The target is a DUF2378 family protein from Myxococcus, possibly a single domain of it.

Target sequence: METLEPKLVQGVTIQGLFDIALKERLSEGAWRALSAGGLDRSRPVRPTYPVATWLRWQNIVLRDLWPDAPLDEAWRRLGHTVMEGLLATVLGRMLGVGARALGPQFALAKLDHAFPGTGNYIRSHVRPVAPCRAELWLSDLNDRPTYYVGVLEAVLLLAGATSPRCTLLCREGDSGTYLLEWSV

Starting nanobody (the binder), numbered sequentially along the chain: DVQLVESGGGLVQPGGSLRLSCAASGRTFGIVLMGWFRQAPGKAREFVVAITSKGEIVDAVSLEGRFTISRDNAKNTVYLQINSLRPEDTAVYYCASFNVDGKSSGGWFNFFDYWGQGTLVTVSS

Modelled complex:
Amino acid sequence: METLEPKLVQGVTIQGLFDIALKERLSEGAWRALSAGGLDRSRPVRPTYPVATWLRWQNIVLRDLWPDAPLDEAWRRLGHTVMEGLLATVLGRMLGVGARALGPQFALAKLDHAFPGTGNYIRSHVRPVAPCRAELWLSDLNDRPTYYVGVLEAVLLLAGATSPRCTLLCREGDSGTYLLEWSV
Amino acid sequence: DVQLVESGGGLVQPGGSLRLSCAASGRTFGIVLMGWFRQAPGKAREFVVAITSKGEIVDAVSLEGRFTISRDNAKNTVYLQINSLRPEDTAVYYCASFNVDGKSSGGWFNFFDYWGQGTLVTVSS
């Protein structure tokens, strides 16, 4: 039986990106387009947002920040930027302390439990391969595979890894599997 | 599984101090982080402060340094010292823990795996 529950992302992710990471980085035109698309920074951040809305806003940001970059690279940079903003929030500081205390393997294992960007609909599964290597499956990439390269690189760094490398191994329907490698 | 038991709540006068305790029992060696939340009547539960097993502290910036967390690893207990109490500090205070192998439930606080039942702090007028 399929659920008809709407796909949502947590508002702390929106707060981190727009109120912190991008505060002085977007053009006036981009802010206007975001506002026309429903982003209202004069009011408190909502607890959740529809994923379709979030994806629309992400596309506006990409086009403004990195108009000349290949799309895959622009998405990877956005993944880093979203994580930068999230980690500057109170929840993000707790994520950082927790992830570092866990280390990379256990932090990846808790991704869909603790990571606000997974919202209510993304599941993850990690399979350790070696002490500094793991495979990670994500149930829904929303057709942004390199966005999660950027996110996962940031998660590994947060958990105390160095030199993170994230490679998409395969996609199946909406899902994807990544190879993660790092140094300590 | 981990059980968390808060204690030390009660009635205090404005300007007073209280020390809350949260004792952890059960599978305690897997605890990575412990923290305090509070919920005033009619309000959402809010984060106060947390501490790792290694002593690293994360606090809410709005608390003006009046809340101090400490940890006794030998007793698996964390303490919350609340100073300069104000009527707006009246709330049920909850202890929570983040564990290596715990499972969180959904919702805003799905980061923490285990929760205590709470201890009431009332600051009189």

Every structure here is a prediction, and every verdict on binding is inferred from those structures rather than measured.

What does V100T do in the binder's CDR3? Predicted binding stays about the same. Val100 rests against the target's helical Leu102 and Phe106, while Thr100 keeps only Leu102. Threonine has valine's shape with a hydroxyl in place of one methyl, and that added polarity seems tolerable here. The starting design remains the reference for comparison.

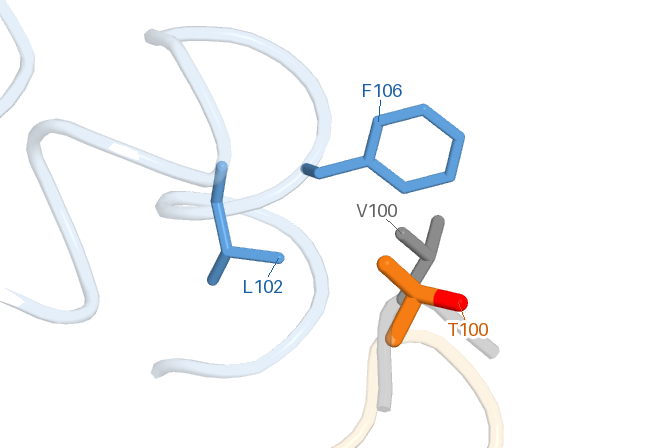
V100T beside target Leu102 and Phe106, with the old side chain gray, the new one orange and target residues blue. Only one of the repeated predictions is pictured each time, with dashes for its possible hydrogen bonds; the discussion ignores those that don't recur across predictions.

How does F98W, also in CDR3, compare? The calculation shows no real preference. Phe98 lies against the target's Gly98, Leu102 and Lys110. The larger Trp98 also reaches target Leu95, the pose shifts, and binder Val32 meets target Leu102. The extra contact brings no net gain, and the replacement is dropped.

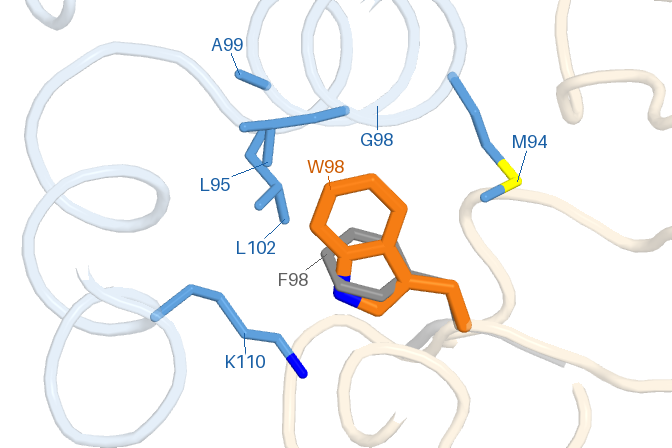
F98W among target Leu95, Gly98, Leu102 and Lys110.

What happens with L33M in CDR1? This mutant is predicted to strengthen binding. Leu33 only grazes the target's helical Val97, whereas Met33 settles against it. Methionine is longer, unbranched and flexible, which probably lets it close a gap that leucine leaves open. The mutant becomes the reference.

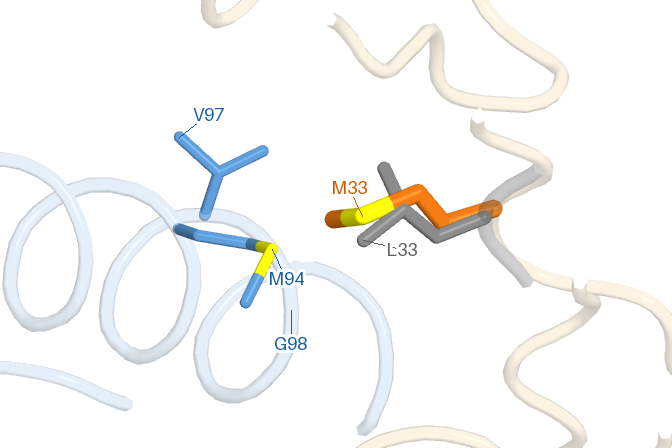
L33M near target Met94, Val97 and Gly98.

What comes of combining N99H, V100I, S104N and D113T in CDR3? The modelled interaction is essentially unchanged. His99 loses the backbone hydrogen bond that Asn99 makes to target Lys110, but Ile100 forms one while retaining target Leu102 and Phe106. Asn104 brushes target Ala114 where Ser104 brushes His113, and Thr113 gives up the salt bridge from Asp113 to target Lys110.

Elsewhere, binder Lys54 gains target Ala101, and binder Phe98 leaves target Gly98. Gains and losses may cancel, and none of the replacements is kept.

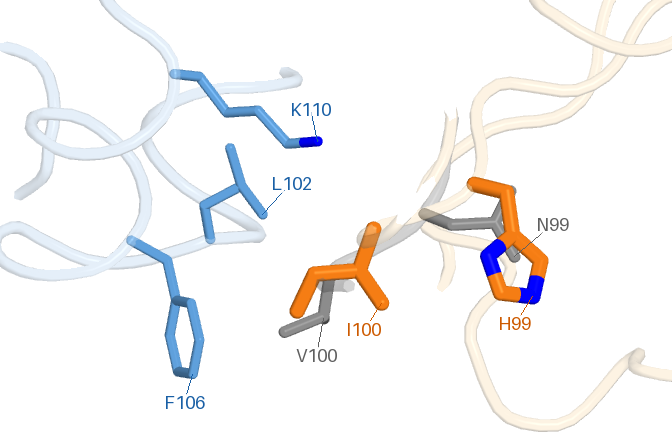
V100I and N99H with target Leu102, Phe106 and Lys110.

Does K103R in CDR3 make a difference? In silico, it makes almost none. Lysine and arginine are both long and positively charged, and each only skims His113 in a target loop. Binder Phe111 loses target Ala114 without evident cost. The reference stands.

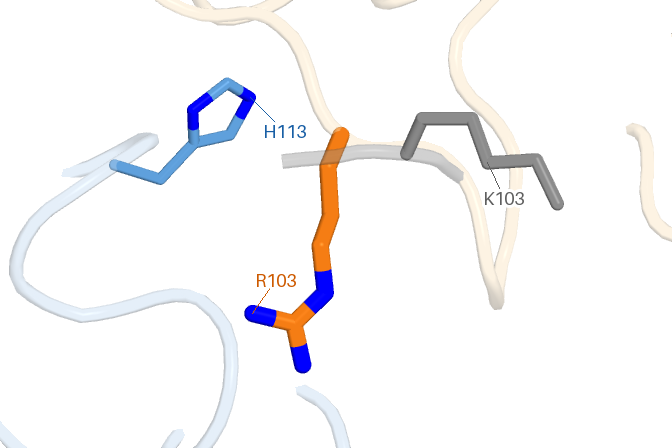
K103R next to target His113.

How does a CDR3 carrying V100L, W108T, F111L and D113W fare? It underperforms badly in silico, and no reliable complex emerges. In the reference, Val100 touches target Leu102 and Phe106, Trp108 covers target Gln10, Thr48, Gly119 and Asn120, Phe111 sits on target Leu91, Met94, Leu95 and Ala114, and Asp113 pairs with target Lys110. Removing two aromatic rings while exchanging a charge for a bulky ring could do harm in several ways, so no single replacement can be blamed. All are discarded.

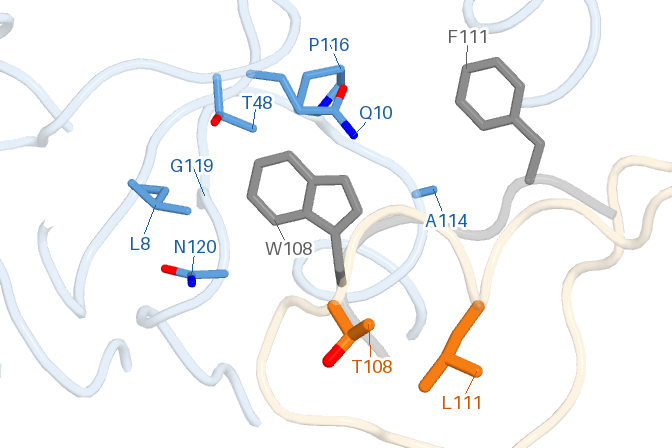
W108T and F111L with target residues including Gln10, Ala114, Pro116 and Asn120.

What is the effect of F98L in CDR3? The modelled interaction gets much stronger. Leu98 keeps the target's Gly98 and Leu102 but, unlike Phe98, does not reach Lys110. Its neighbors gain, as binder Met33 meets target Gly98 and binder Phe111 meets target Leu102.

Glycine leaves a shallow hollow on a helix, and a compact leucine plausibly lets the surrounding side chains close in better than phenylalanine or tryptophan does. This mutant is the new reference.

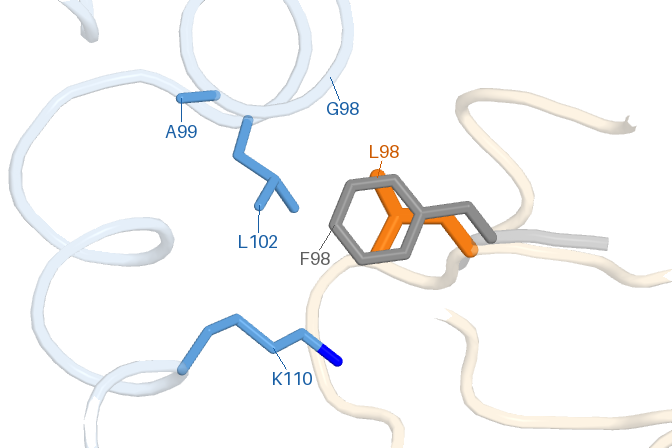
F98L facing target Gly98, Ala99, Leu102 and Lys110.

What follows from D113I in CDR3? It is predicted to weaken binding severely, and the mutant cannot be placed on the target with confidence. Isoleucine cannot form the salt bridge that Asp113 makes with target Lys110. Yet the earlier mutant containing Thr113 loses that bridge and holds level. Its other replacements may compensate, or a wholly nonpolar side chain may be especially unsuitable beside the lysine. Asp113 stays.

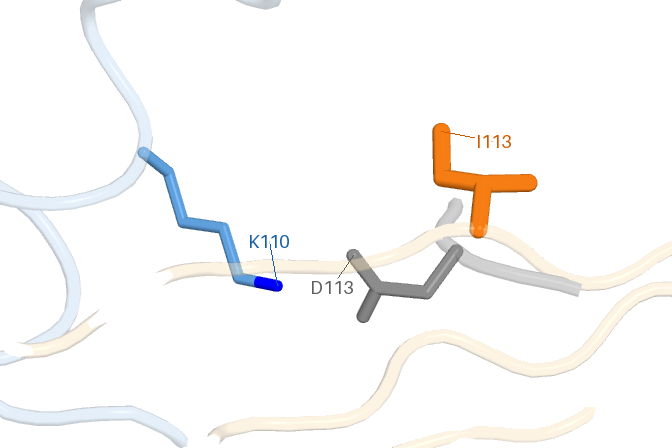
D113I laid onto the reference pose, beside target Lys110.

How does V100T behave now that the binder has Met33 and Leu98? Once again, predicted binding hardly moves. Valine and threonine both touch target Phe106 in this setting, suggesting that shape matters more here than a fully nonpolar surface. Val100 is retained.

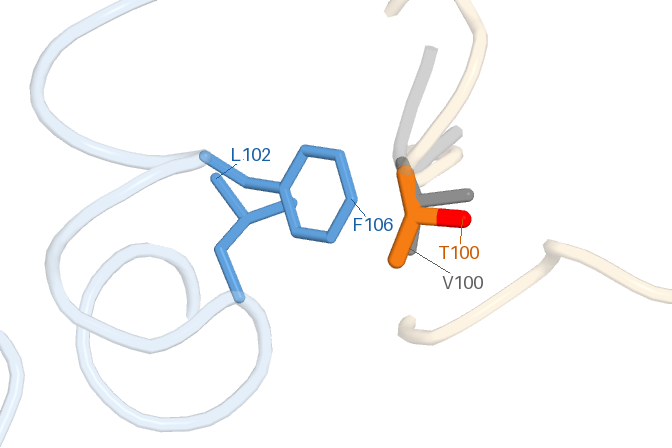
V100T in the updated binder, near target Leu102 and Phe106.

What about E56D and V58D in CDR2, together with N99V and N110L in CDR3? The calculation strongly disfavors this mutant. The shorter Asp56 loses the contact Glu56 makes with target Val97 and its salt bridge to target Arg100. Asp58 gains a salt bridge to target Arg93 and a hydrogen bond to the Met94 backbone, but gives up the nonpolar contact of Val58 with that methionine. Val99 loses the backbone hydrogen bond to target Lys110, and Leu110 loses the light touch of Asn110 on target His113 and Ala114.

Binder Asp101 and Phe111 pick up target Phe106 and Lys110, respectively, without rescuing the mutant. A charge against a largely hydrophobic helix face may be costly, though that effect is not isolated. The reference is unchanged.

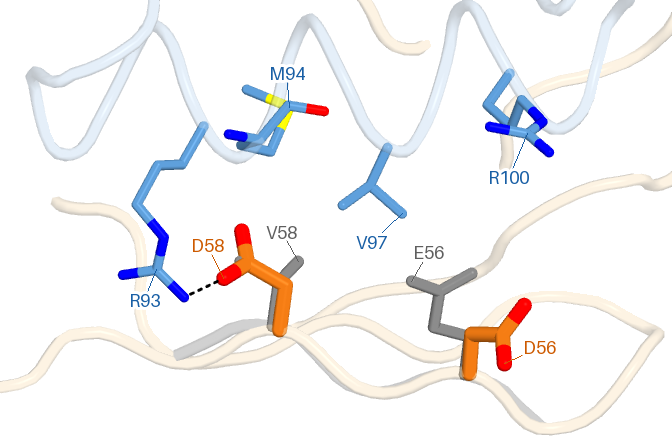
V58D and E56D along target Arg93, Met94, Val97 and Arg100.

Where do N99S, K103R, G106P and W108K in CDR3 lead? Together they are expected to help. Ser99 preserves the backbone hydrogen bond to target Lys110, and Arg103 comes just within reach of target His113. Pro106 meets target Arg123, where Gly106 has no lasting contact. Lys108 abandons the contacts of Trp108 with target Gln10, Val12 and Pro116.

Nearby, binder Gly107 forms a main-chain hydrogen bond with target Asp112, Phe109 gains target Leu95, and Leu98 gains target Lys110, although Phe111 leaves target Leu102. Proline may stiffen the loop in a useful shape, but the credit belongs to the group. All four replacements enter the reference.

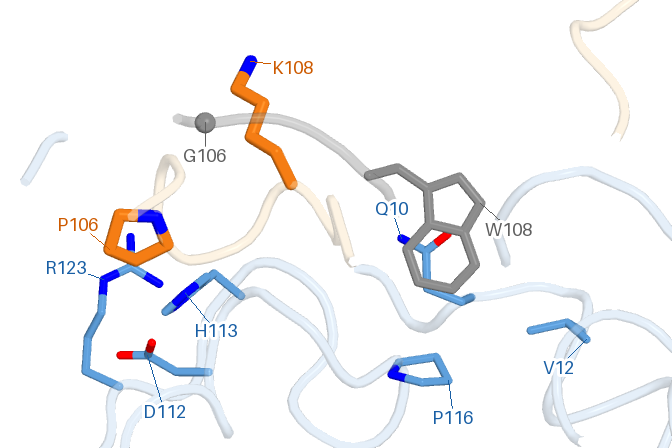
W108K and G106P with target Gln10, Val12, Asp112, His113, Pro116 and Arg123.

What results from V32A in CDR1 with S99P, G102L and G107P in CDR3? Predicted binding weakens sharply, and no trustworthy pose is found. In the reference, Val32 touches target Ala101 and Leu102, Ser99 and Gly102 hydrogen-bond through their backbones to target Lys110, and Gly107 bonds to the main chain of target Asp112. Alanine has less reach, proline lacks a backbone NH, and glycine permits turns that other residues resist. A distorted CDR3 is a plausible cause, and the set is rejected.

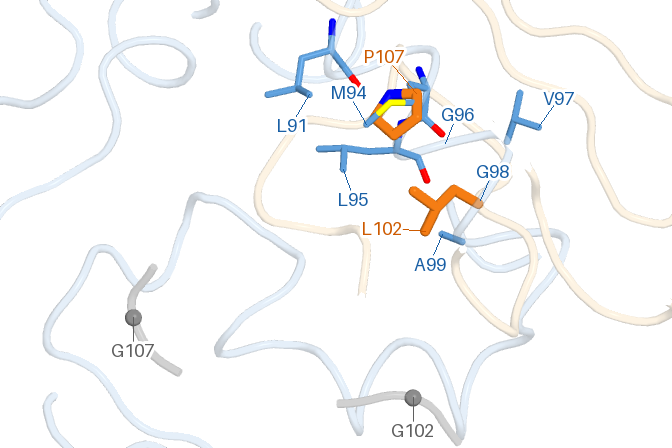
G102L and G107P laid onto the reference pose, with target residues including Leu91, Met94, Leu95 and Gly98.

How do T52V in CDR2 and L98K, F109I and F112Y in CDR3 perform together? They are expected to hurt greatly, and the prediction settles on no dependable complex. In the reference, Thr52 touches target Ala101, Leu98 lies against target Gly98, Leu102 and Lys110, and Phe112 meets target Met94. Phe109 spans target Gln10, Leu91, Leu95, Ala114, Phe115 and Pro116.

Lys98 would bring a positive charge into a nonpolar site near the target's own lysine, and Ile109 would lack the ring's breadth. Either could matter, as could the two subtler replacements. None is carried forward.

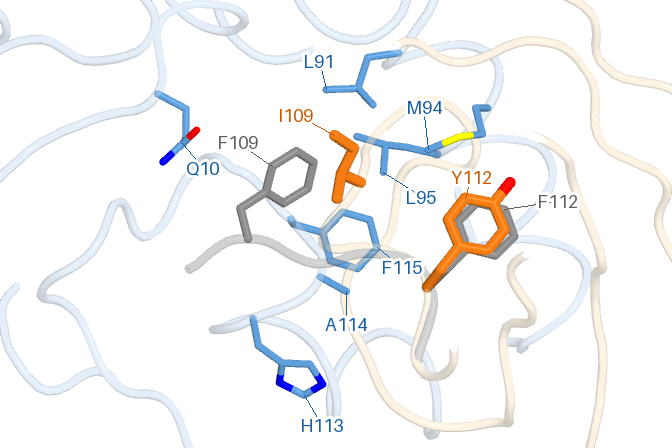
F109I and F112Y laid onto the reference pose, near target Gln10, Leu91, Met94, Leu95 and Phe115.

What does S105Q change in CDR3? The mutant performs on a par with the reference in silico. Serine and the longer glutamine both make only glancing contact with target His113, so the added length appears to find no partner. Ser105 stays.

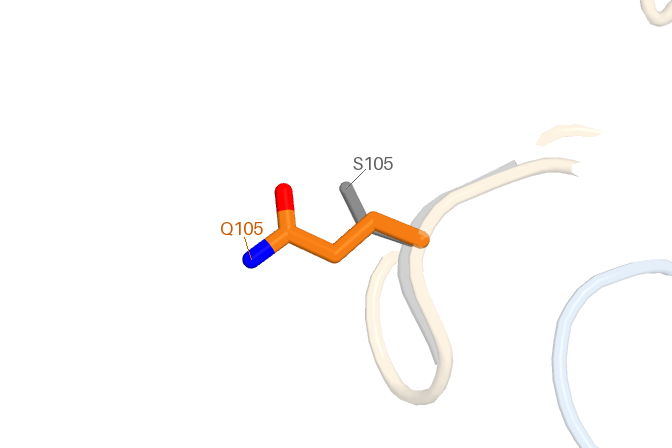
S105Q, with no target residue close enough to be drawn.

And how does S105N compare? The modelled interaction again holds steady. Asparagine skims target His113 just as serine does, consistent with a peripheral position that accepts various polar side chains. The replacement is not adopted.

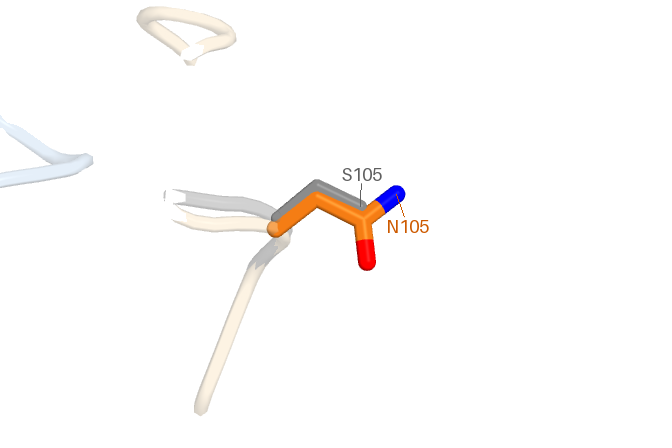
S105N, with no target residue near enough to appear.

What happens when V32I in CDR1 joins P106A, F111S and D113E in CDR3? The modelled interaction gets weaker. Ile32 keeps target Leu102 but loses Ala101, and Ala106 lets go of target Arg123. Phe111 nestles among target Met94, Leu95, Gly98, Ala114 and Phe115, a patch that the small, polar Ser111 hardly reaches. Glu113 preserves the salt bridge to target Lys110 and adds a hydrogen bond to target His113.

Binder Met33, Phe47 and Lys108 gain contacts, while Leu98 and Phe109 lose some and Gly107 loses its bond to target Asp112. The missing ring is a likely contributor, though it is not tested alone. The reference stands.

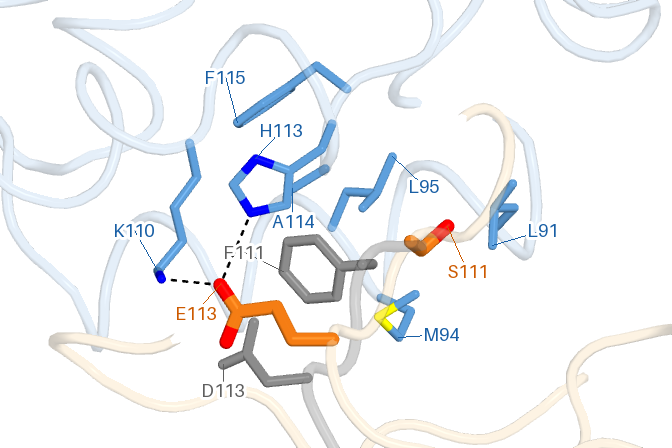
F111S and D113E with target Met94, Leu95, Lys110, His113, Ala114 and Phe115.

What does L98F do in the present CDR3? It is predicted to weaken binding greatly. Phe98 keeps target Leu102 and Lys110 but loses Gly98. Binder Met33 also leaves that glycine, and Phe111 leaves target Ala114, while Phe47 and Thr52 gain target Val90 and Val97, respectively. This mirrors F98L and supports the inference that a ring here keeps the helix from seating closely. Leu98 stays.

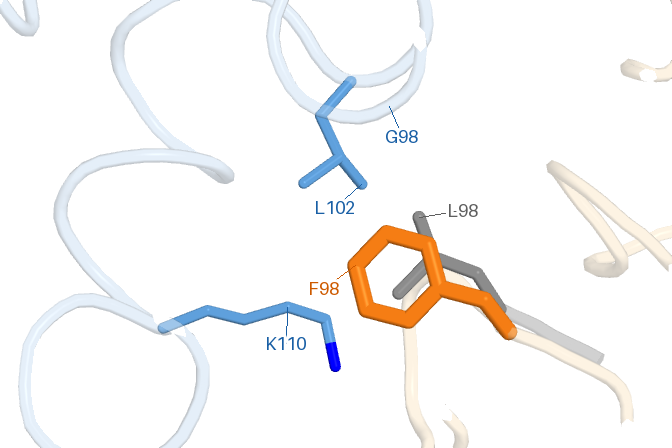
L98F opposite target Gly98, Leu102 and Lys110.

How does M33L in CDR1 fare alongside S104N, P106H and F109Y in CDR3? This mutant underperforms in silico. Leu33 only brushes target Val97 and Gly98, which Met33 contacts fully. Asn104 touches target His113 as Ser104 does, and His106 loses target Arg123. Tyr109 keeps target Gln10 but leaves the hydrophobic patch around Leu91, Leu95 and Phe115, moving toward Gly119 and Asn120 and hydrogen-bonding to the backbones of His113 and Asn120.

Binder Lys108 gains the same target glycine and asparagine and Phe47 gains target Val90, but Gly107 loses its bond to target Asp112. The new polar contacts apparently fail to repay the lost packing, and reversing the favorable L33M probably contributes. The mutant is set aside.

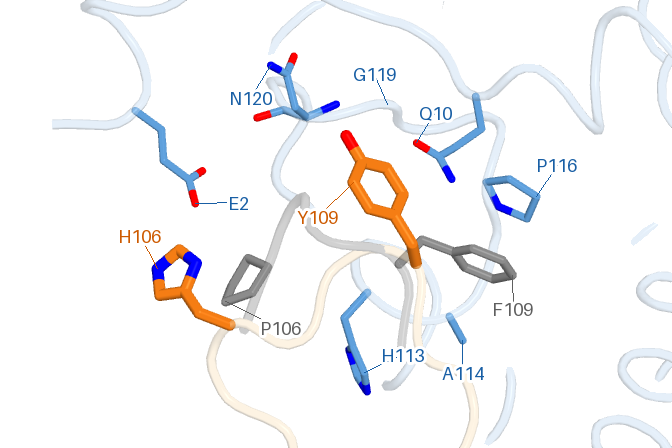
F109Y and P106H with target residues including Gln10, His113, Ala114, Gly119 and Asn120.

The best design overall carries L33M, F98L, N99S, K103R, G106P and W108K. Its complex is confidently modelled, and it is predicted to bind far better than the starting nanobody.

Final sequence: DVQLVESGGGLVQPGGSLRLSCAASGRTFGIVMMGWFRQAPGKAREFVVAITSKGEIVDAVSLEGRFTISRDNAKNTVYLQINSLRPEDTAVYYCASLSVDGRSSPGKFNFFDYWGQGTLVTVSS

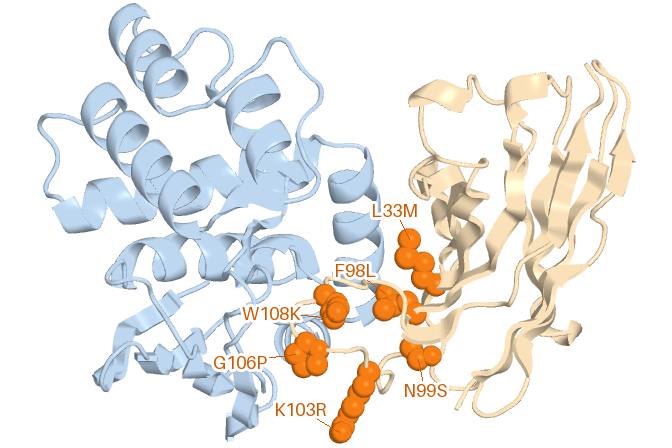
The whole final complex, with the target pale blue, the binder pale orange and side chains that differ from the start shown as orange spheres.

The predictions favor a binder that fits closely against the target's hydrophobic helix face from Leu91 to Leu102. The clearest preferences are a compact leucine at binder position 98, over target Gly98 and Leu102, and a flexible methionine at binder position 33, against target Val97 and Gly98. Binder Val32, Phe47, Val58 and Phe112 extend this nonpolar surface. Binder Phe109 and Phe111 cover the patch around target Leu95, Ala114 and Phe115, and both appear worth keeping, although they are only ever replaced in combinations.

Around that core, the calculations favor an acidic residue at binder position 113 facing target Lys110, and a CDR3 whose backbone can hydrogen-bond to that lysine and to target Asp112 and His113. The preferred loop has Ser99, Gly102, Pro106 and Gly107, while binder positions 100, 103 and 105 tolerate the conservative changes tried alone.

The predictions argue most directly against an aromatic ring at binder position 98 and isoleucine at 113. With less certainty, they discourage charges against the hydrophobic face, replacing the CDR3 glycines at 102 and 107, and trading close nonpolar contact for extra hydrogen bonds.